# Fitting a two-helix minibinder to an endonuclease domain

A valine on an exposed strand, with leucines and charged residues nearby, marks the binding site on our target, a PD(D/E)XK endonuclease domain-containing protein from Paracoccaceae.

Target sequence: MPVQMPLANLTLPPVALHDAAAVSALWSFPDLDTGTLCHHAKILGEAGERFVDSILLRFGMLPLALPEHSSADRLVLHPCAVLKLQVKTATAQRGGGWHFNISKGYNHSPGGVGPYAASDFDLLALVVLPENVVRFSRDRRSSQRIMRSEIAGLRADPRASLEEAMLALGLAAPAPPDNGLAALEGPALIP

Starting binder, 64 residues: SNMTIEEQKQEMTYQIEYYIDRAKILQKKIREGTATEKDRKDFENALNTAVELIFQYEIVKAQQ

Predicted starting complex, target first:
């Protein structure tokens, strides 16, 4: 069992100012060329992650960011579940929809690009950032798409795909707390 | 500790993954009705430890 190492001298540095060039380049999002979107893919991926955080919080699920070398993007807390969540974000439409590459690693990395293992995450969130929608699933296939025809439904009911994915994990709709689990729950309901 | 910031981040990442995996195993026992009282306490400890480490990791990251 690993030993926890407390951090010494916890003087927080000033928040680093964001690059002014990124603000200028992204101001017209989503009306940007593919080159600009690709050049800023990291911050746009972070935007997708925070969009998913917003959706999960509306349903009372607390997302916590995991370290950059973790197998997933978030630890998601729920009264009945502890889940790892991976987020993939698309910003450019292609062929009547948005394409997602569901693989870990990157081109030219020592290990190359490869598939996610089952233990890497429990849930996948696919974000179509220009349309402000998310689809949740347990699908680990390396190539996935969200078609334009799906967008209206995803916007109208983001909970539906999350509930389906959680049911597939054996996690039924949230139950009232019992006395044995009360200490482990977050907030029971949103106001 | 004589660890570099990158070594601290790597050790914390290992610890976080360890306690998450432990918490997931214990929560499964709780959900299935096979958990002992010790299992429930161990679940709480594992989850709290993982969450605390996650917050400490953000502090280390902010120092870079």
């Amino acid at each position: 069992m690993p030993v926890q190492m407390p951090l010494a001298n916890l003087t927080l540095p000033p928040v680093a100012l964001h690059d002014a060039a990124a603000v200028s380049a992204l101001w017209s999002f989503p009306d940007l060329d593919t080159g600009t979107l690709c050049h800023h893919a990291k911050i746009l991926g972070e935007a997708g992650e925070r969009f998913v955080d917003s959706i999960l919080l509306r349903f009372g699920m607390l997302p916590l960011a995991l370290p950059e070398h973790s197998s997933a993007d978030r630890l998601v807390l729920h009264p009945c579940a502890v889940l790892k969540l991976q987020v993939k974000t698309a910003t450019a439409q292609r062929g009547g929809g948005w394409h997602f590459n569901i693989s870990k690693g990157y081109n030219h990395s020592p290990g190359g690009v490869g598939p996610y293992a089952a233990s890497d995450f429990d849930l996948l969130a696919l974000v179509v950032l220009p349309e402000n929608v998310v689809r949740f699933s347990r699908d680990r296939r390396s190539s996935q798409r969200i078609m334009r025809s799906e967008i209206a439904g995803l916007r109208a009911d983001p909970r539906a795909s999350l509930e389906e994915a959680m049911l597939a994990l054996g996690l039924a709709a949230p139950a009232p707390p019992d006395n044995g689990l009360a200490a482990l729950e977050g907030p029971a309901l949103i106001p | 500790s004589n660890m570099t910031i990158e070594e601290q981040k790597q050790e914390m990442t290992y610890q976080i993954e360890y306690y998450i995996d432990r918490a997931k195993i214990l929560q499964k026992k709780i959900r299935e009705g096979t958990a002992t009282e010790k299992d429930r306490k161990d679940f709480e400890n594992a989850l709290n430890t993982a969450v605390e480490l996650i917050f400490q990791y953000e502090i280390v990251k902010a120092q870079q």

That valine, Val82, meets the binder's Lys24, Gln27 and Phe43. The binder's Ile20, Val51 and Ile54 cover target leucines, while its Lys9, Glu17 and Lys24 form salt bridges with target Glu68, Lys84 and Asp122, respectively.

All structures and all effects on binding are computed, not measured. Each trial makes substitutions in the best binder so far, called the reference.

## The rim of the interface

Q: What comes of Gln15Leu with Gln63Leu? Gln15, on helix 1, has no lasting target contact, and Gln63, on helix 2, grazes the target around Leu10.

A: Binding is predicted to stay about the same, and the starting design remains the reference. Leu15 finds no partner and Leu63 only brushes target Leu10, so the added hydrophobic surface probably goes unburied.

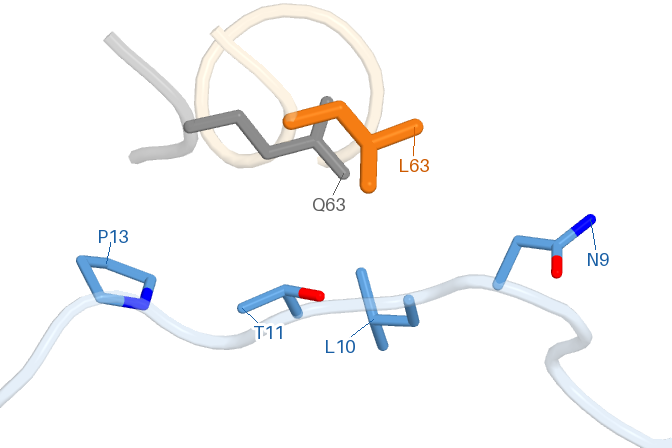
Gln63Leu near target Asn9, Leu10, Thr11 and Pro13, with the old side chain gray, the new one orange and target residues blue. Each close-up shows one of several predicted models, with close polar atoms joined by dashes; the text goes by what most predictions agree on, which may be fewer bonds.

Q: How does the binder respond to Tyr19Arg, Tyr57Gln and Gln63Arg? Tyr57, on helix 2, rests on target Pro67, Gln63 skims the rim, and Tyr19 has no stable contact.

A: This trial is predicted to diminish binding greatly. Gln57 still meets target Pro67 and neither arginine engages, but the binder shifts and its Lys9 loses the bridge to target Glu68. Aromatic rings stack well on proline, so losing Tyr57 may matter, though no substitution is tested alone.

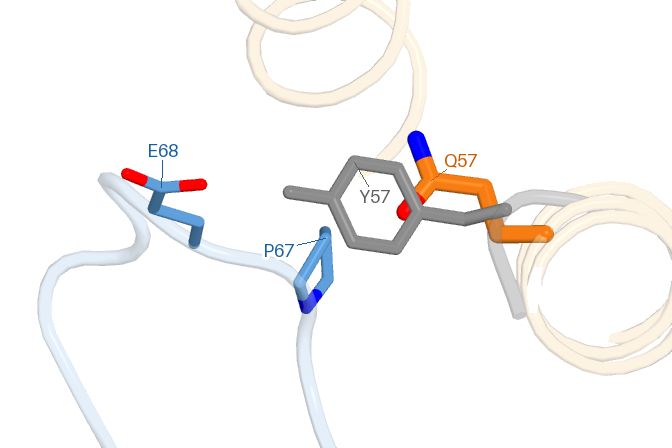
Tyr57Gln beside target Pro67 and Glu68.

Q: What about Gln15Thr with Glu58Ala, where Gln15 is free of the target and Glu58, on helix 2, just reaches target Ala65?

A: Predicted binding is essentially unchanged, so the reference stays. The binder moves, but neither new residue holds a contact, which suggests that the old ones contribute little.

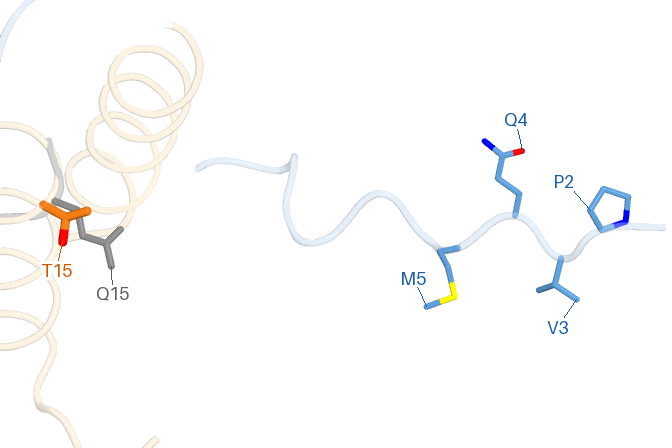
Gln15Thr with target Pro2, Val3, Gln4 and Met5.

## The central strands and the serine loop

Q: Binder Leu47, on helix 2, lightly touches target Leu77 and Val82. What does Leu47Gln do?

A: It is predicted to boost binding and enters the reference. Gln47 settles against target Leu77, although binder Gln27 loses its hydrogen bond to the backbone of target Cys80. Glutamine may suit this strand edge because it offers both carbons for packing and a polar tip.

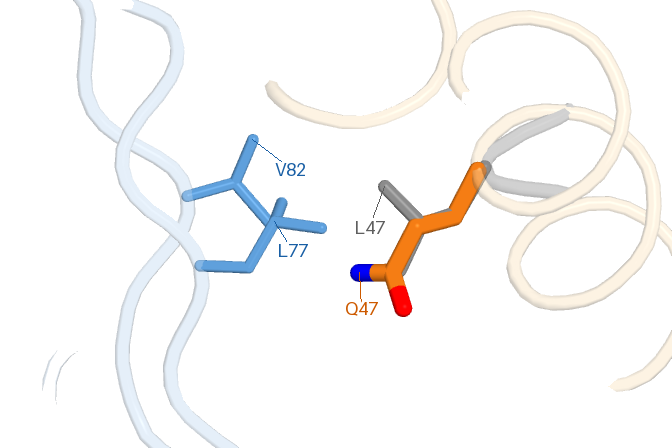
Leu47Gln beside target Leu77 and Val82, with the old binder laid onto the new pose.

Q: Binder Glu17, on helix 1, now hydrogen-bonds to target Ser71 and pairs with target Lys84, while binder Glu58 grazes target Ala65. What follows from Glu17Tyr with Glu58Gln?

A: The pair is predicted to diminish binding. Tyr17 lies against target Ser70 and hydrogen-bonds to it, Gln58 stays marginal, and binder Ile54 leaves target Leu66. The new contacts may not repay the lost salt bridge in this pose.

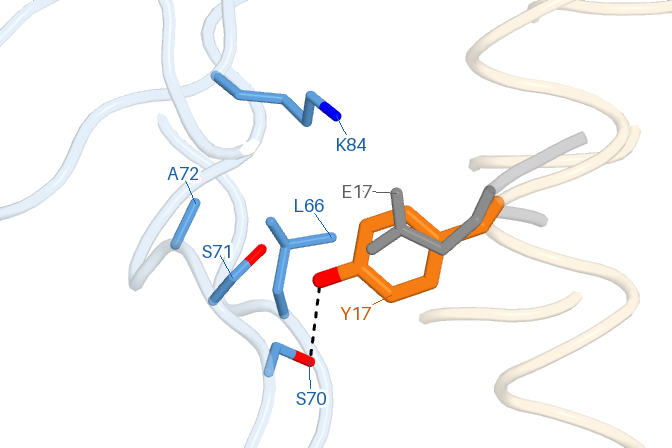
Glu17Tyr among target Leu66, Ser70, Ser71, Ala72 and Lys84.

Q: And if Glu17Tyr comes alone, replacing the same partner of target Ser71 and Lys84?

A: The prediction is again diminished binding. Tyr17 switches to target Ser70 as before, showing that this substitution is enough to set the current reference back.

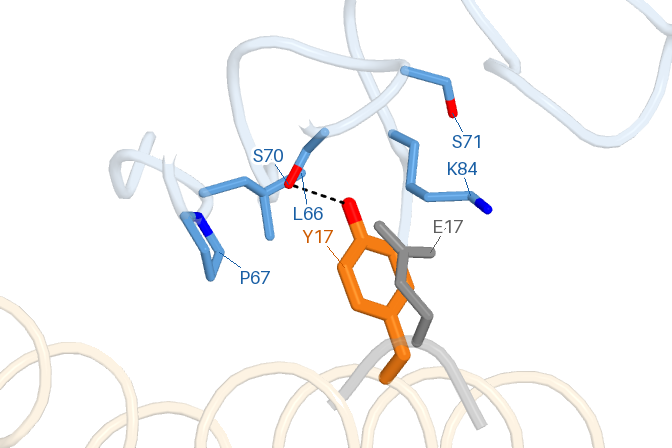
Glu17Tyr with target Leu66, Pro67, Ser70, Ser71 and Lys84.

Q: Binder Phe43, on helix 2, leans on target Val82. What happens when Phe43Tyr adds a hydroxyl?

A: Binding is predicted to hold steady, and the substitution is not kept. The ring still covers Val82, but the hydroxyl finds no partner, and binder Gln27 lets go of target Ala81 and Val82.

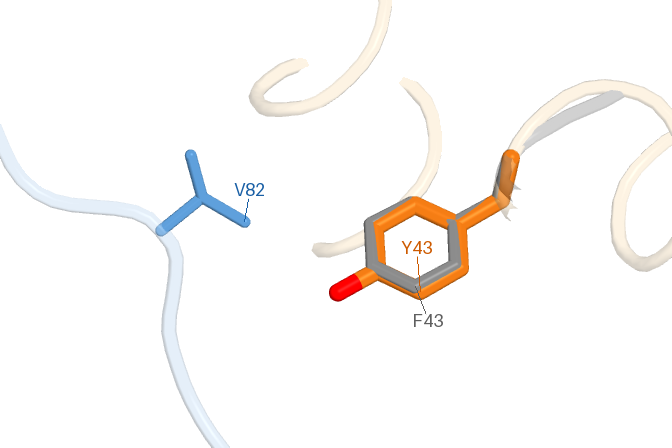
Phe43Tyr at target Val82, with the old binder laid onto the new pose.

Q: How do Glu17Tyr, Gln27Asn and Phe43Tyr fare together? Glu17 and Phe43 have the contacts just described, and Gln27, on helix 1, lies against target Ala81 and Val82, hydrogen-bonding to the valine's backbone.

A: They are predicted to diminish binding sharply. Tyr17 meets target Leu66 and Ser70, and Tyr43 stays on target Val82. Asn27 also touches that valine but lacks the backbone bond, perhaps because it is a carbon shorter than glutamine.

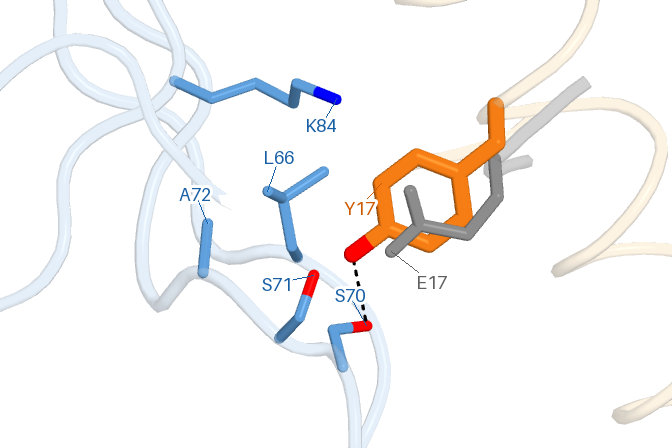
Glu17Tyr near target Leu66, Ser70, Ser71, Ala72 and Lys84.

Q: What if the trial is just Glu17Tyr and Phe43Tyr, changing the partners of target Lys84 and Val82?

A: This pair is predicted to boost binding, and both tyrosines join the reference. The binder shifts, Tyr43 hydrogen-bonds to the backbone of target His78 and Pro79, and Tyr17 engages target Leu66 and Ser70. Binder Ala23 and Lys24 gain contacts with target Val82.

Neither tyrosine helps alone, so they probably support the new pose together. The previous trial differs only by Gln27Asn, which marks that shortening as costly in this setting.

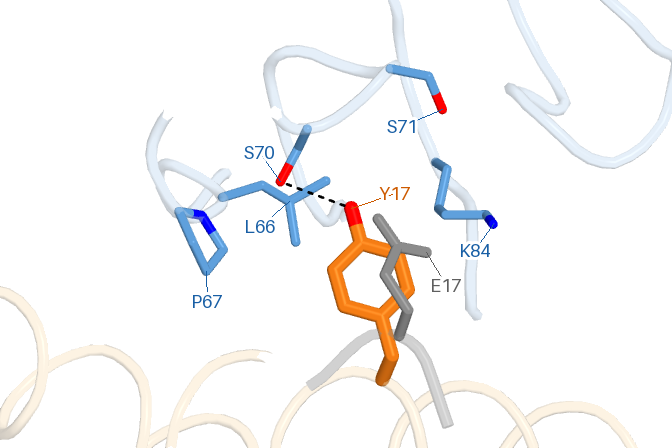
Glu17Tyr alongside target Leu66, Pro67, Ser70, Ser71 and Lys84.

## The leucine patch, Asp122 and the binder's tail

Q: Binder Val51, on helix 2, sits on target Leu64, while binder Ile25 makes no regular contact. What is the effect of Ile25Glu with Val51Ile?

A: Little changes in predicted binding, and the reference stands. Glu25 stays unengaged, and Ile51 spreads across target Leu62, Leu64 and Leu77. The patch seems to have room for a larger side chain without clearly rewarding it.

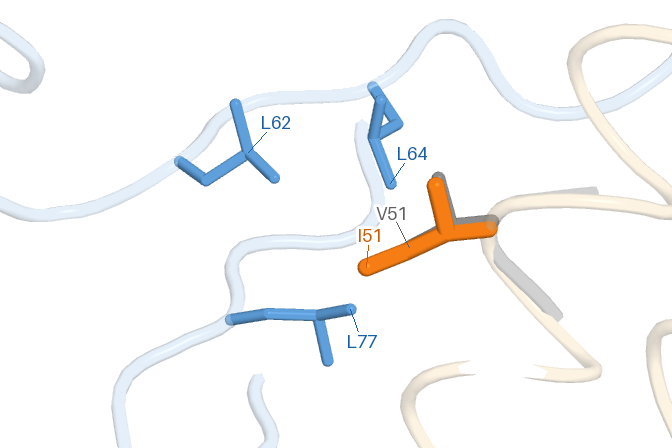
Val51Ile facing target Leu62, Leu64 and Leu77.

Q: What do Lys24Tyr, Arg31Tyr and Ala62Leu bring? On helix 1, Lys24 holds target Val82 and Asp122, and Arg31 rests on target Leu171. Ala62, near the end of helix 2, has no steady partner.

A: Binding is predicted to diminish a great deal. Tyr24 hydrogen-bonds to target Asp122 and the Lys84 backbone, Tyr31 moves to target Gly170 and Ala188, and Leu62 stays free. Neutral tyrosine cannot replace a salt bridge, which is one plausible cause among three substitutions.

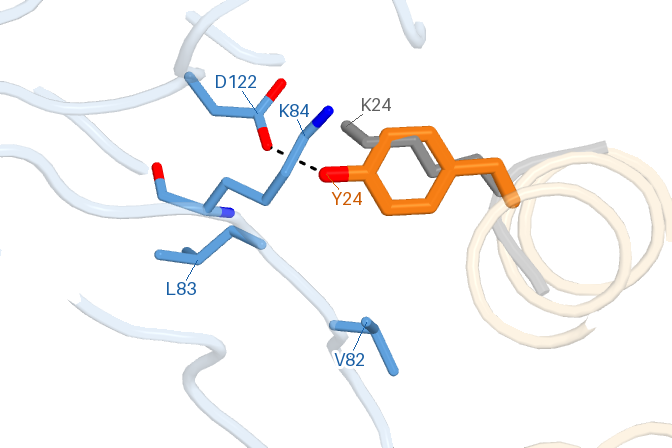
Lys24Tyr with target Val82, Leu83, Lys84 and Asp122.

Q: What does Ala62Tyr do by itself, at that same position clear of the target?

A: It too is predicted to diminish binding greatly. Tyr62 makes no stable contact, yet the pose changes and binder Tyr43 and Gln47 lose their hydrogen bonds to the target backbone. The contacts do not explain how position 62 causes this.

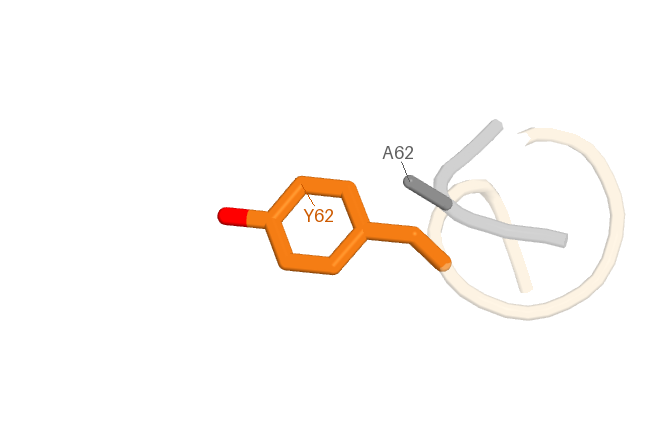
Ala62Tyr, with no target residue close enough to draw.

Q: Binder Ile20 covers target Leu75, Lys24 pairs with target Asp122, and Tyr43 bonds to the backbone of target His78 and Pro79. Where do Ile20Met, Lys24Leu and Tyr43Val lead?

A: They are predicted to diminish binding severely, and no reliable pose emerges from which to read contacts. Leucine and valine cannot make the polar bonds of the side chains they replace, a likely cost, although the blame cannot be divided.

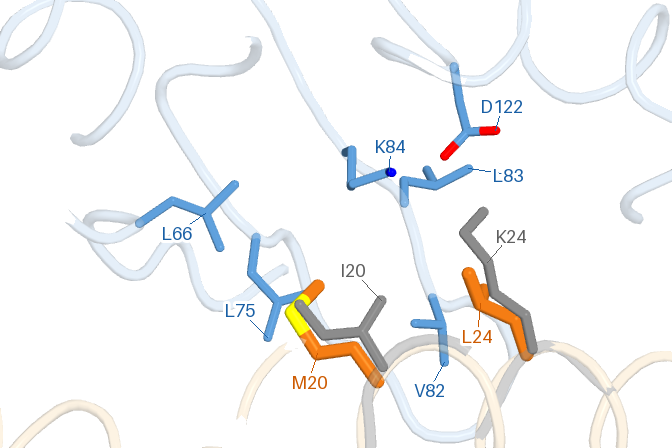
Ile20Met and Lys24Leu, laid onto the earlier design's pose, near target Leu75, Val82, Lys84 and Asp122.

## Along the second helix

Q: What results from Met12Leu, Glu58Gln and Ile59Lys? Glu58 skims target Ala65, and the other two have no persistent contact.

A: The set is predicted to boost binding and is carried forward. Gln58 lies against target Pro6, and binder Lys61 gains a salt bridge with target Glu68, while Leu12 and Lys59 stay off the target. Less negative charge near Glu68 may help, but Glu58Gln also appears in an earlier losing pair and cannot take sole credit.

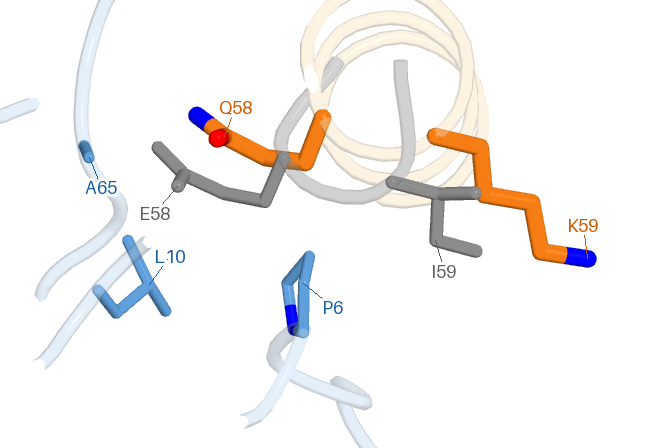
Glu58Gln and Ile59Lys near target Pro6, Leu10 and Ala65.

Q: Binder Tyr43 rests on target Pro79 and Val82 and bonds to the backbone of His78 and Pro79. How does Tyr43Gly play out?

A: Glycine is predicted to diminish binding. It holds no contact, the binder shifts, and its Gln47 loses the bond to target His78. Lost packing and hydrogen bonds are the likely reason, and glycine may also loosen the helix.

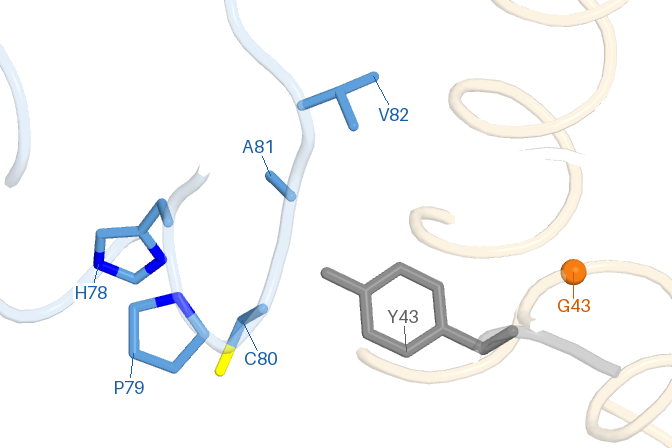
Tyr43Gly beside the target stretch from His78 to Val82.

Q: What about Tyr43Glu, which puts a carboxylate where the tyrosine meets that backbone and valine?

A: This also is predicted to diminish binding. Glu43 only brushes target Val82. A charged glutamate has no ring and cannot donate a hydrogen bond to a backbone carbonyl, so it probably fills neither of tyrosine's roles.

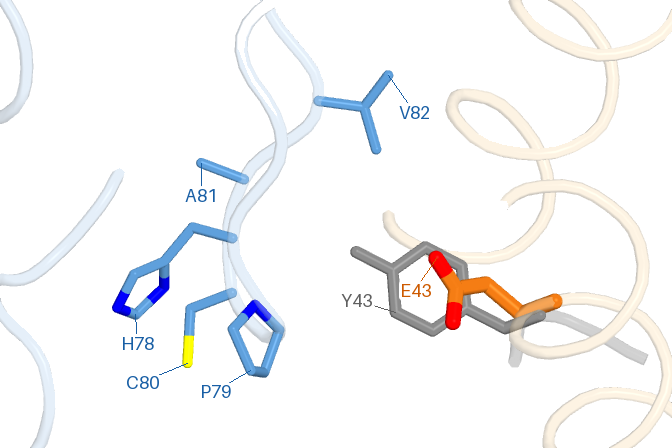
Tyr43Glu with target His78, Pro79, Cys80, Ala81 and Val82.

Q: What happens with Tyr43Ala, Ile54Val and Gln58Glu? Tyr43 holds the same loop and valine, Ile54 covers target Leu64 and Leu75, and Gln58 meets target Pro6.

A: The trial is predicted to diminish binding by a wide margin. The binder shifts, Ala43 and Glu58 lose hold of the target, and Val54 scarcely reaches the leucines. Helix 2 seems to loosen along its length, though each substitution's share is unknown.

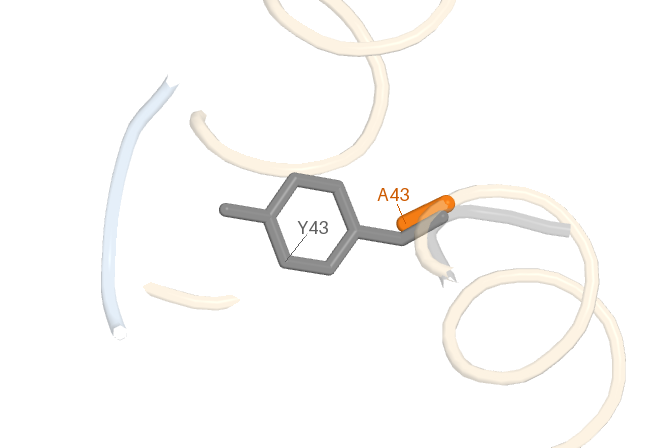
Tyr43Ala, with the old binder laid onto the new pose and no target residue near enough to draw.

Q: Binder Phe55 grazes target Gln4, and binder Gln58 lies on target Pro6. How do Phe55Ile and Gln58Met compare?

A: Together they are predicted to diminish binding. Ile55 and Met58 only skim target Met5 and Ala65, respectively, and binder Ile54 comes off target Leu75. Hydrophobic character apparently offers little here without a close fit.

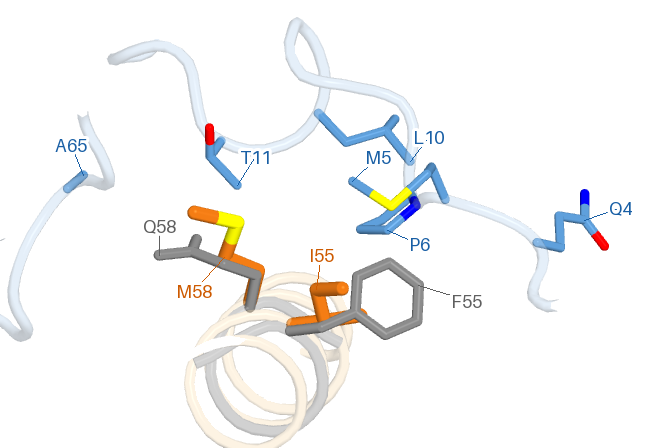
Gln58Met and Phe55Ile near target Gln4, Met5, Pro6 and Ala65.

## The whole interface

The best design carries Met12Leu, Glu17Tyr, Phe43Tyr, Leu47Gln, Glu58Gln and Ile59Lys, which together are predicted to boost binding greatly over the start. Its interface is modelled with confidence.

Final sequence: SNMTIEEQKQELTYQIYYYIDRAKILQKKIREGTATEKDRKDYENAQNTAVELIFQYQKVKAQQ

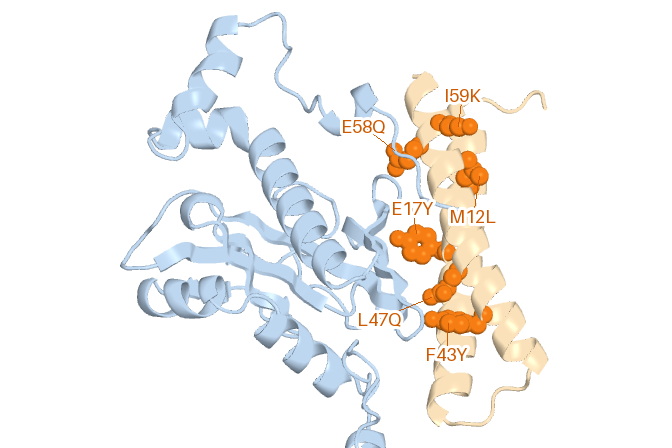
The final complex, with the target pale blue, the binder pale orange and side chains that differ from the start as orange spheres.

The predictions favor a hydrophobic center edged with well-placed polar groups. In the center, binder Ile20, Val51 and Ile54 cover target Leu64 and Leu75, and the small binder Ala23 fits against target Val82. Binder Thr13, Ile16 and Tyr57 surround target Pro67.

At the edges, they favor tyrosines at binder positions 17 and 43 as a pair, reaching target Ser70 and the backbone of His78 and Pro79. Glutamine suits binder positions 27 and 47, and the best design also has it at 58. Lysines at binder positions 9 and 61 complement target Glu68, as binder Lys24 does target Asp122.

The predictions argue against a small or acidic residue at binder position 43, asparagine at 27, tyrosine at 17 without its partner, and tyrosine at 62. With less certainty, because those substitutions come in groups, they also favor leaving the binder's Lys24, Ile54 and Tyr57 in place.